# Fitting a minibinder to a PAS domain

A phenylalanine lies at the centre of this binding site, on a β-sheet face where hydrophobic side chains are bordered by charged ones. The target is a PAS domain-containing protein from Azospirillum sp. TSO22-1, and the binder is a helical minibinder of 66 residues. All structures and effects on binding come from computational prediction, not from measurement.

Target sequence: MPLDTDDISDGCCGLGAGAVPPAAPLIVIADVEGRNVYADGAVRAYTGLSGETLKGHGWLDVLHPDDQARAAAAWAQAVACGGRYEADYRYRRHDGAYCWFHAKAICDRDASGRIRRWFIVSEEIPERGRA

Starting binder: PSRRERRRAAAEELRRWLLRRGYSPYTARRVAEAFLVALEEDEDDPDPDSYLVLYRRIREMLAEPQ

The predicted pose of the binder on its target:
Amino acid sequence: MPLDTDDISDGCCGLGAGAVPPAAPLIVIADVEGRNVYADGAVRAYTGLSGETLKGHGWLDVLHPDDQARAAAAWAQAVACGGRYEADYRYRRHDGAYCWFHAKAICDRDASGRIRRWFIVSEEIPERGRA
Amino acid sequence: PSRRERRRAAAEELRRWLLRRGYSPYTARRVAEAFLVALEEDEDDPDPDSYLVLYRRIREMLAEPQ
């Protein structure tokens, strides 16, 4: 039984009804070896790619070519060290435009200290217009 | 409360916390959903509170919206 039927008509609540929402963050879960195992709906909508295409290292292919080696190296280092991951790179949108995102990842561990998964959130860097 | 109930309550708390930090409702729901998706593979974890590690790490990561 919903107690609040005044939800925003277009799913935006930052500026009231009718406002265009900011770009949604991209949310990814990766396995212990750093392979993407889940890309949420915003990732699929932004890139225009299926979750299956994005699995494993498919996410690297949607980065700007000039960012791919840097992103892969930083990610490999984070996976090897089990540490914090933070990087800026450009994600290719479904229409071919590249927009800058700030990615953060955390390493989730079990009680024995072994890595279970990575949880990654990439937020569009707030700039006027798109790169 | 059961493991499932604790996890769902934590996801709802995370969603509400994200709203207070300035994230949109859409973003807050998606992060909370992804949190639960991540935990689906931990069905056999003997620690009923193991979800709290991921919960705290997500909050630490997202404390400052861009």

The binder's second helix crosses the target's P25, I27, I29 and F119, and its third helix covers I106, F119 and V121. Salt bridges link the binder to the target's D40, R116 and R117. Each round makes one or more swaps in the parent sequence, the best design up to that point.

## Round 1: R30K

Binding to the target under R30K is predicted to be impaired. In helix 2, R30 hydrogen-bonds to the backbone of the target's P25, lies against I27 and forms a salt bridge with D40. Lysine gives up these contacts and pairs with the target's D6. Positive charge alone seems insufficient, probably because arginine's broad guanidinium group can serve several partners at once.

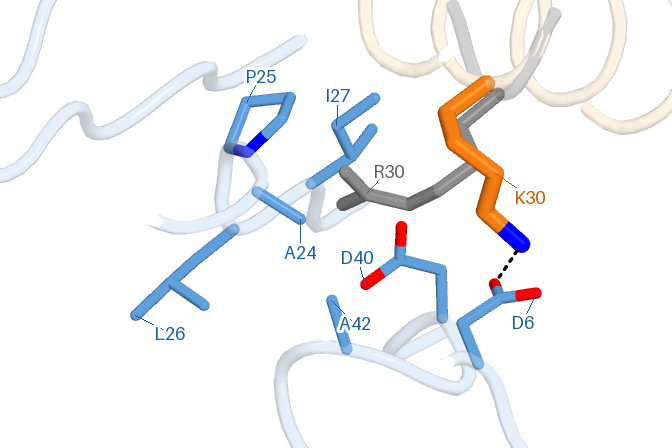
R30K near the target's D6, P25, I27 and D40, with the old side chain gray, the new one orange and target residues blue. The close-ups each come from a single predicted structure, whose polar contacts are dashed; only those that persist from model to model count as bonds in the text.

## Round 2: L62Y/Q66M

Of the parent sequence and the L62Y/Q66M variant, neither is predicted to be the better binder. L62 in helix 3 rests on the target's V121, whereas tyrosine only grazes P25, V121 and E123. At the binder's tail, methionine replaces a backbone hydrogen bond to the target's E123 with packing against K104 and E123. Gains and losses may cancel, and the parent stays.

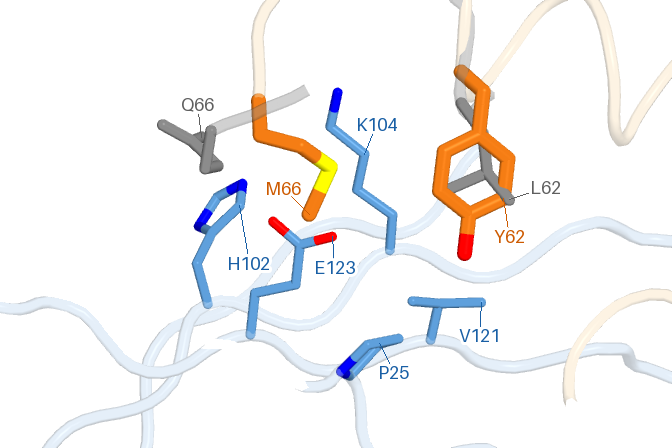
L62Y/Q66M, with the old binder laid onto the new pose, near the target's K104, V121 and E123.

## Round 3: Y23F

The predicted grip of the Y23F variant loosens sharply. Y23, in the loop before helix 2, only brushes the target's E123, yet without its hydroxyl the binder has no reliable placement. So faint a contact does not explain the loss.

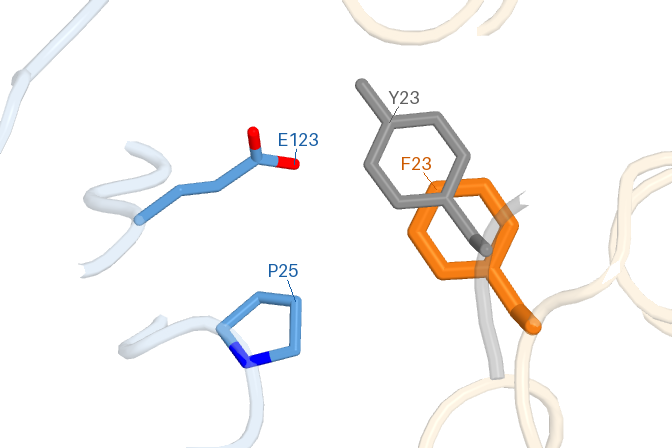
Y23F beside the target's P25 and E123.

## Round 4: A38Y

With A38Y, the binder is expected to hold the target less firmly. A38 in helix 2 sits against the target's R117 and hydrogen-bonds to it through the backbone. Tyrosine keeps that bond and also reaches I29, D108 and F119, but the binder's L54 loses contact with F119. The ring may be crowding out existing packing.

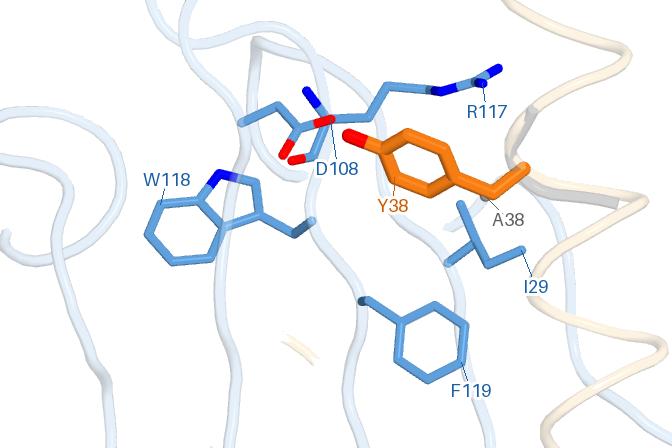
A38Y among the target's I29, D108, R117 and F119.

## Round 5: R57I

Judged against the parent sequence, R57I confers diminished predicted binding. R57 in helix 3 lies on the target's I106. Isoleucine keeps this contact and adds D108, so no lost contact accounts for the result. A nonpolar group may be a poorer neighbour for that aspartate than arginine is.

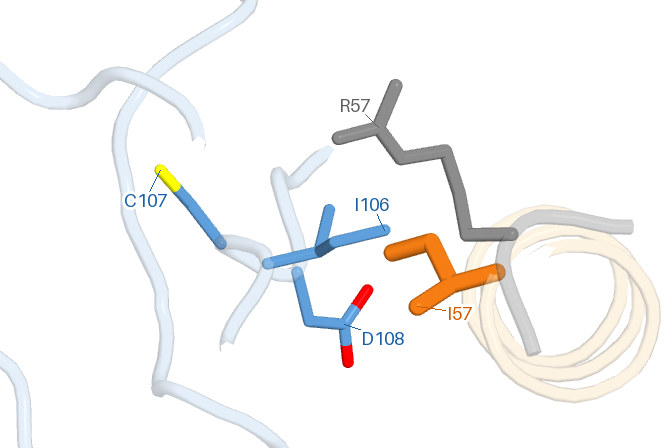
R57I beside the target's I106, C107 and D108.

## Round 6: A34M/D45Y

Binding under A34M/D45Y is predicted to be severely impaired, with no dependable model of the complex. In the parent, A34 in helix 2 meets the target's F119, and D45 in the following loop forms a salt bridge with R116. Methionine may be too bulky, and tyrosine cannot form the salt bridge, but their effects cannot be separated.

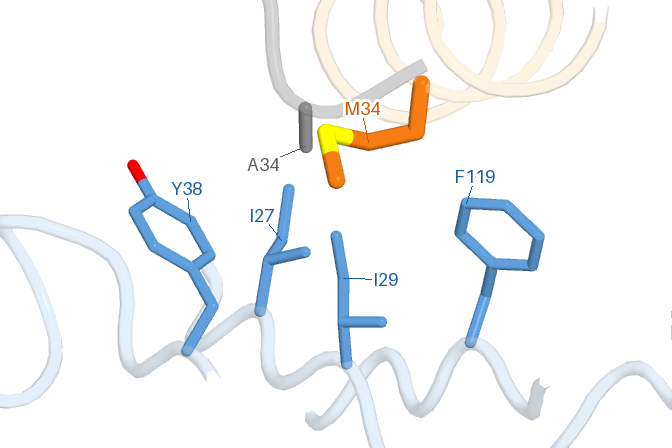
A34M near the target's I27, I29, Y38 and F119.

## Round 7: Y23W/P25A

Of the parent sequence and the Y23W/P25A variant, the better predicted binder is the variant. Where tyrosine only skimmed the target's E123, tryptophan lies against both E123 and P25. The binder's own position 25, in helix 2, makes no lasting contact as either proline or alanine. The larger ring offers a plausible explanation, although alanine could also affect the helix, and neither swap is tested alone. Both enter the parent sequence.

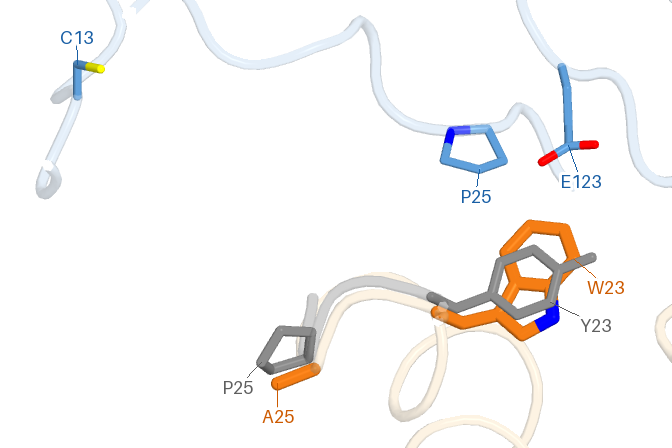
Y23W/P25A near the target's C13, P25 and E123.

## Round 8: A38E/D42T

The modelled grip of the A38E/D42T variant loosens greatly, and its position on the target becomes uncertain. D42 in helix 2 forms salt bridges with the target's R116 and R117, which neutral threonine cannot do. Glutamate at 38 might seem to compensate, but it also adds bulk where alanine sits close to R117. Either swap could be responsible.

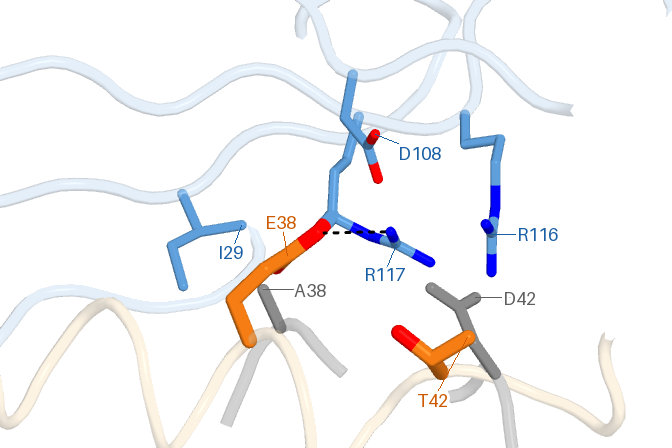
A38E/D42T near the target's I29, D108, R116 and R117.

## Round 9: R30E/A38E

With R30E/A38E, the binder is predicted to hold the target far less firmly, and no trustworthy arrangement emerges. Glutamate at 30 would face the target's D40 with a like charge in place of arginine's salt bridge. Because A38E is present again, the charge reversal cannot take the blame alone.

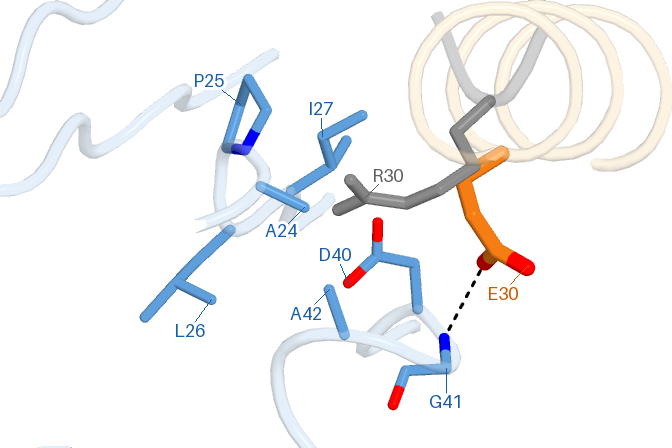
R30E near the target's P25, I27 and D40.

## Round 10: E41N

Judged against the parent sequence, E41N confers greatly diminished predicted binding. E41 in helix 2 makes only glancing contact with the target's R117, and asparagine makes no steady contact, although the binder's S50 gains a hydrogen bond to R116. These small shifts hardly explain the drop. Lost attraction to the arginines, or asparagine's lower helix propensity, may contribute.

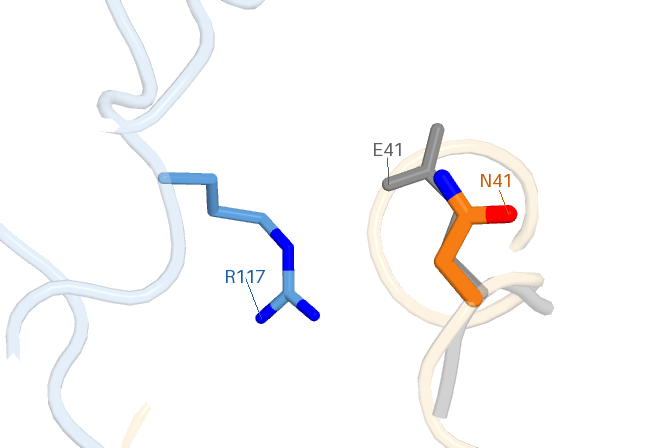
E41N beside the target's R117.

## Round 11: A38G/D47E

Binding under A38G/D47E is computed to be strongly impaired. Glycine retains the backbone hydrogen bond to the target's R117 but loses alanine's packing there. Loop position 47 just brushes the target's A111 with either acid. The missing methyl group and a more flexible helix are plausible causes, though D47E cannot be excluded.

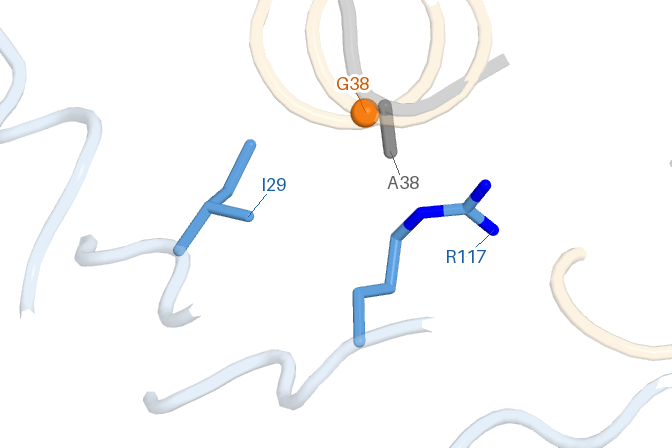
A38G beside the target's I29 and R117.

## Round 12: E60Y

Of the parent sequence and the E60Y variant, the better predicted binder is the parent, by a wide margin. Neither side chain at this helix 3 position keeps contact with the target. The interface therefore offers no explanation, and the effect may arise within the binder.

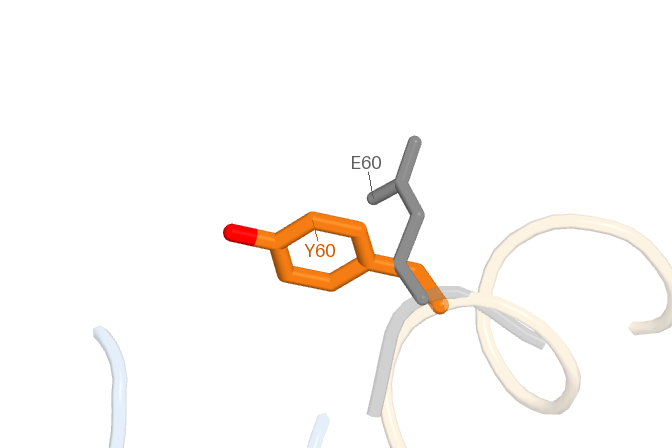
E60Y, with no target residue close enough to be drawn.

## Round 13: R30T

The predicted grip of the R30T variant loosens drastically, leaving no credible binding geometry. Threonine is short and uncharged, and presumably cannot span the target's P25, I27 and D40 as arginine does. Together with R30K, this suggests that the position needs arginine's particular reach and hydrogen bonding.

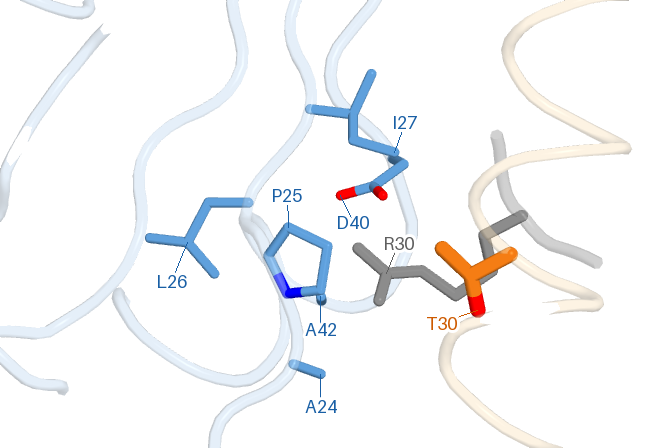
R30T near the target's P25, I27 and D40.

## Round 14: V31D/A38Q

With V31D/A38Q, the binder is expected to hold the target much less firmly, and the model cannot place it with confidence. V31 in helix 2 rests on the target's I27, where aspartate would press a charge against a hydrophobic surface. Glutamine also enlarges position 38 beside the target's R117. Either or both could matter.

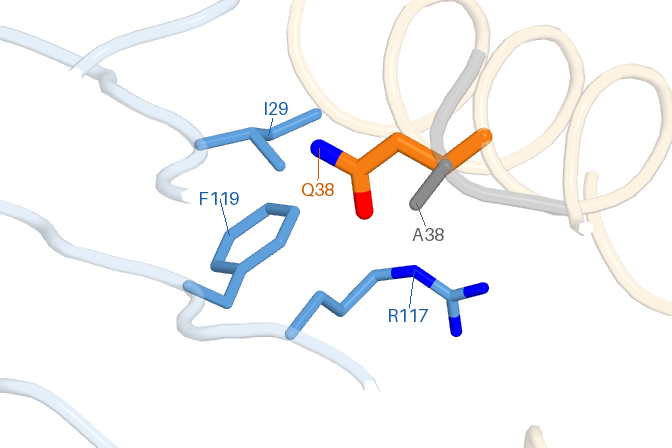
A38Q, with the variant laid onto the earlier design's pose, near the target's I29, R117 and F119.

## Round 15: A34Q

Judged against the parent sequence, A34Q confers far weaker predicted binding, without a reliable docked structure. This single swap isolates position 34, where alanine meets the target's F119. A longer side chain probably keeps the helix from settling onto the sheet, which would also fit the outcome of A34M/D45Y.

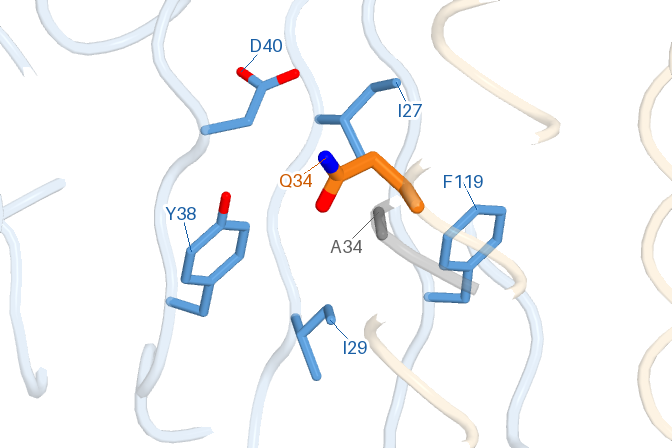
A34Q among the target's I27, I29, Y38 and F119.

## Round 16: A38K

Binding under A38K is predicted to be heavily impaired, and the complex is left ill-defined. Lysine would bring both length and a like charge to the spot where alanine touches the target's R117. Since neutral tyrosine also fares worse than alanine, size probably matters as well as charge.

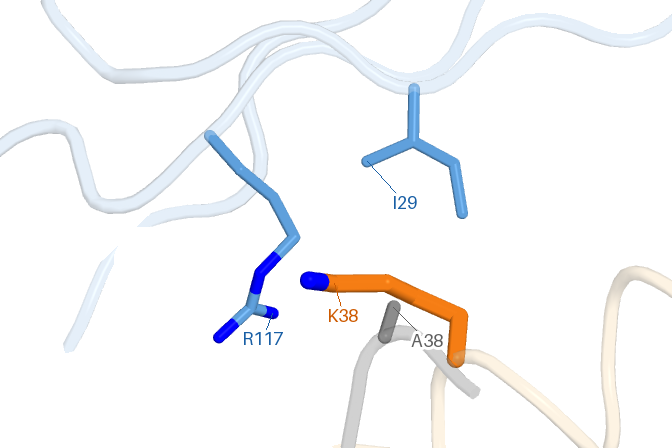
A38K beside the target's I29 and R117.

## Round 17: Y51H

Of the parent sequence and the Y51H variant, the better predicted binder is the variant. Neither residue at this helix 3 position has steady contact with the target. Elsewhere, the binder's D42 no longer lies close to the like-charged D108 of the target, so a small repositioning may relieve repulsion. H51 joins the parent sequence.

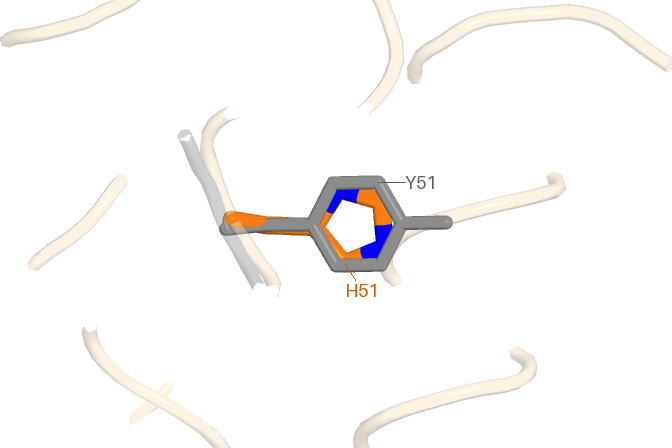
Y51H, with no target residue close enough to be drawn.

## Round 18: V37I

The predicted grip of the V37I variant neither tightens nor loosens appreciably. Both side chains lie against the target's I29 and Y38 from helix 2. The patch appears to tolerate an extra carbon without rewarding it, and the parent keeps valine.

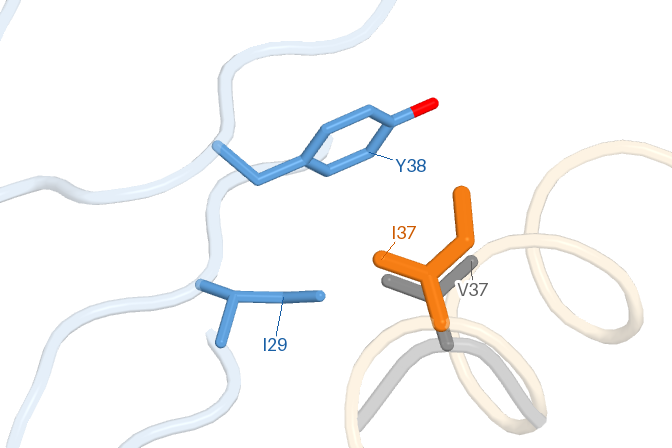
V37I beside the target's I29 and Y38.

## What the target wants from a binder

The best design carries Y23W/P25A/Y51H. It is predicted to bind far better than the starting design, with a confidently modelled interface.

Final binder: PSRRERRRAAAEELRRWLLRRGWSAYTARRVAEAFLVALEEDEDDPDPDSHLVLYRRIREMLAEPQ

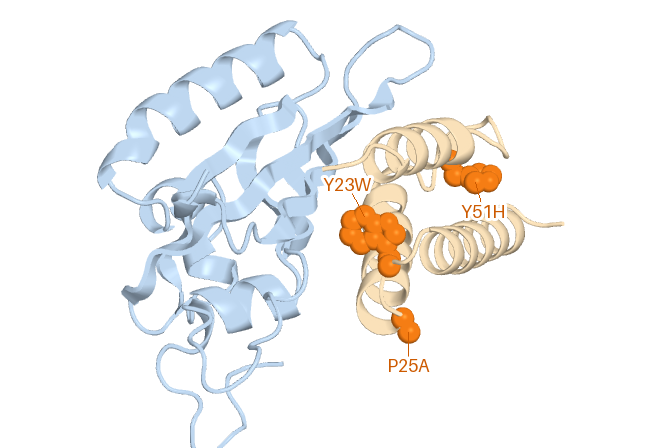
The final complex, with the target pale blue, the binder pale orange and side chains that differ from the start as orange spheres.

The predictions favor a close-fitting hydrophobic centre. The binder's V31, A34, I58 and M61 surround the target's F119, and M61 and L62 cover V121. Position 37 accepts valine or isoleucine against the target's I29 and Y38. Positions 34 and 38 do best with alanine, apparently because helix 2 runs close to the sheet.

At the edges, the predictions favor arginine at binder position 30, facing the target's P25, I27 and D40, and at 57, over I106. The acids at binder positions 41, 42 and 45 are best kept near the target's R116 and R117, although only 41 is tested alone. Tryptophan at 23, against the target's P25 and E123, is favored in combination with alanine at binder position 25.

The changes to avoid are added bulk at 34 or 38, replacement of either arginine, phenylalanine at 23 and probably charge at 31. Positions outside the interface also need care, since the predictions favor histidine at 51 and glutamate at 60 over tyrosine, even though neither holds a steady contact with the target.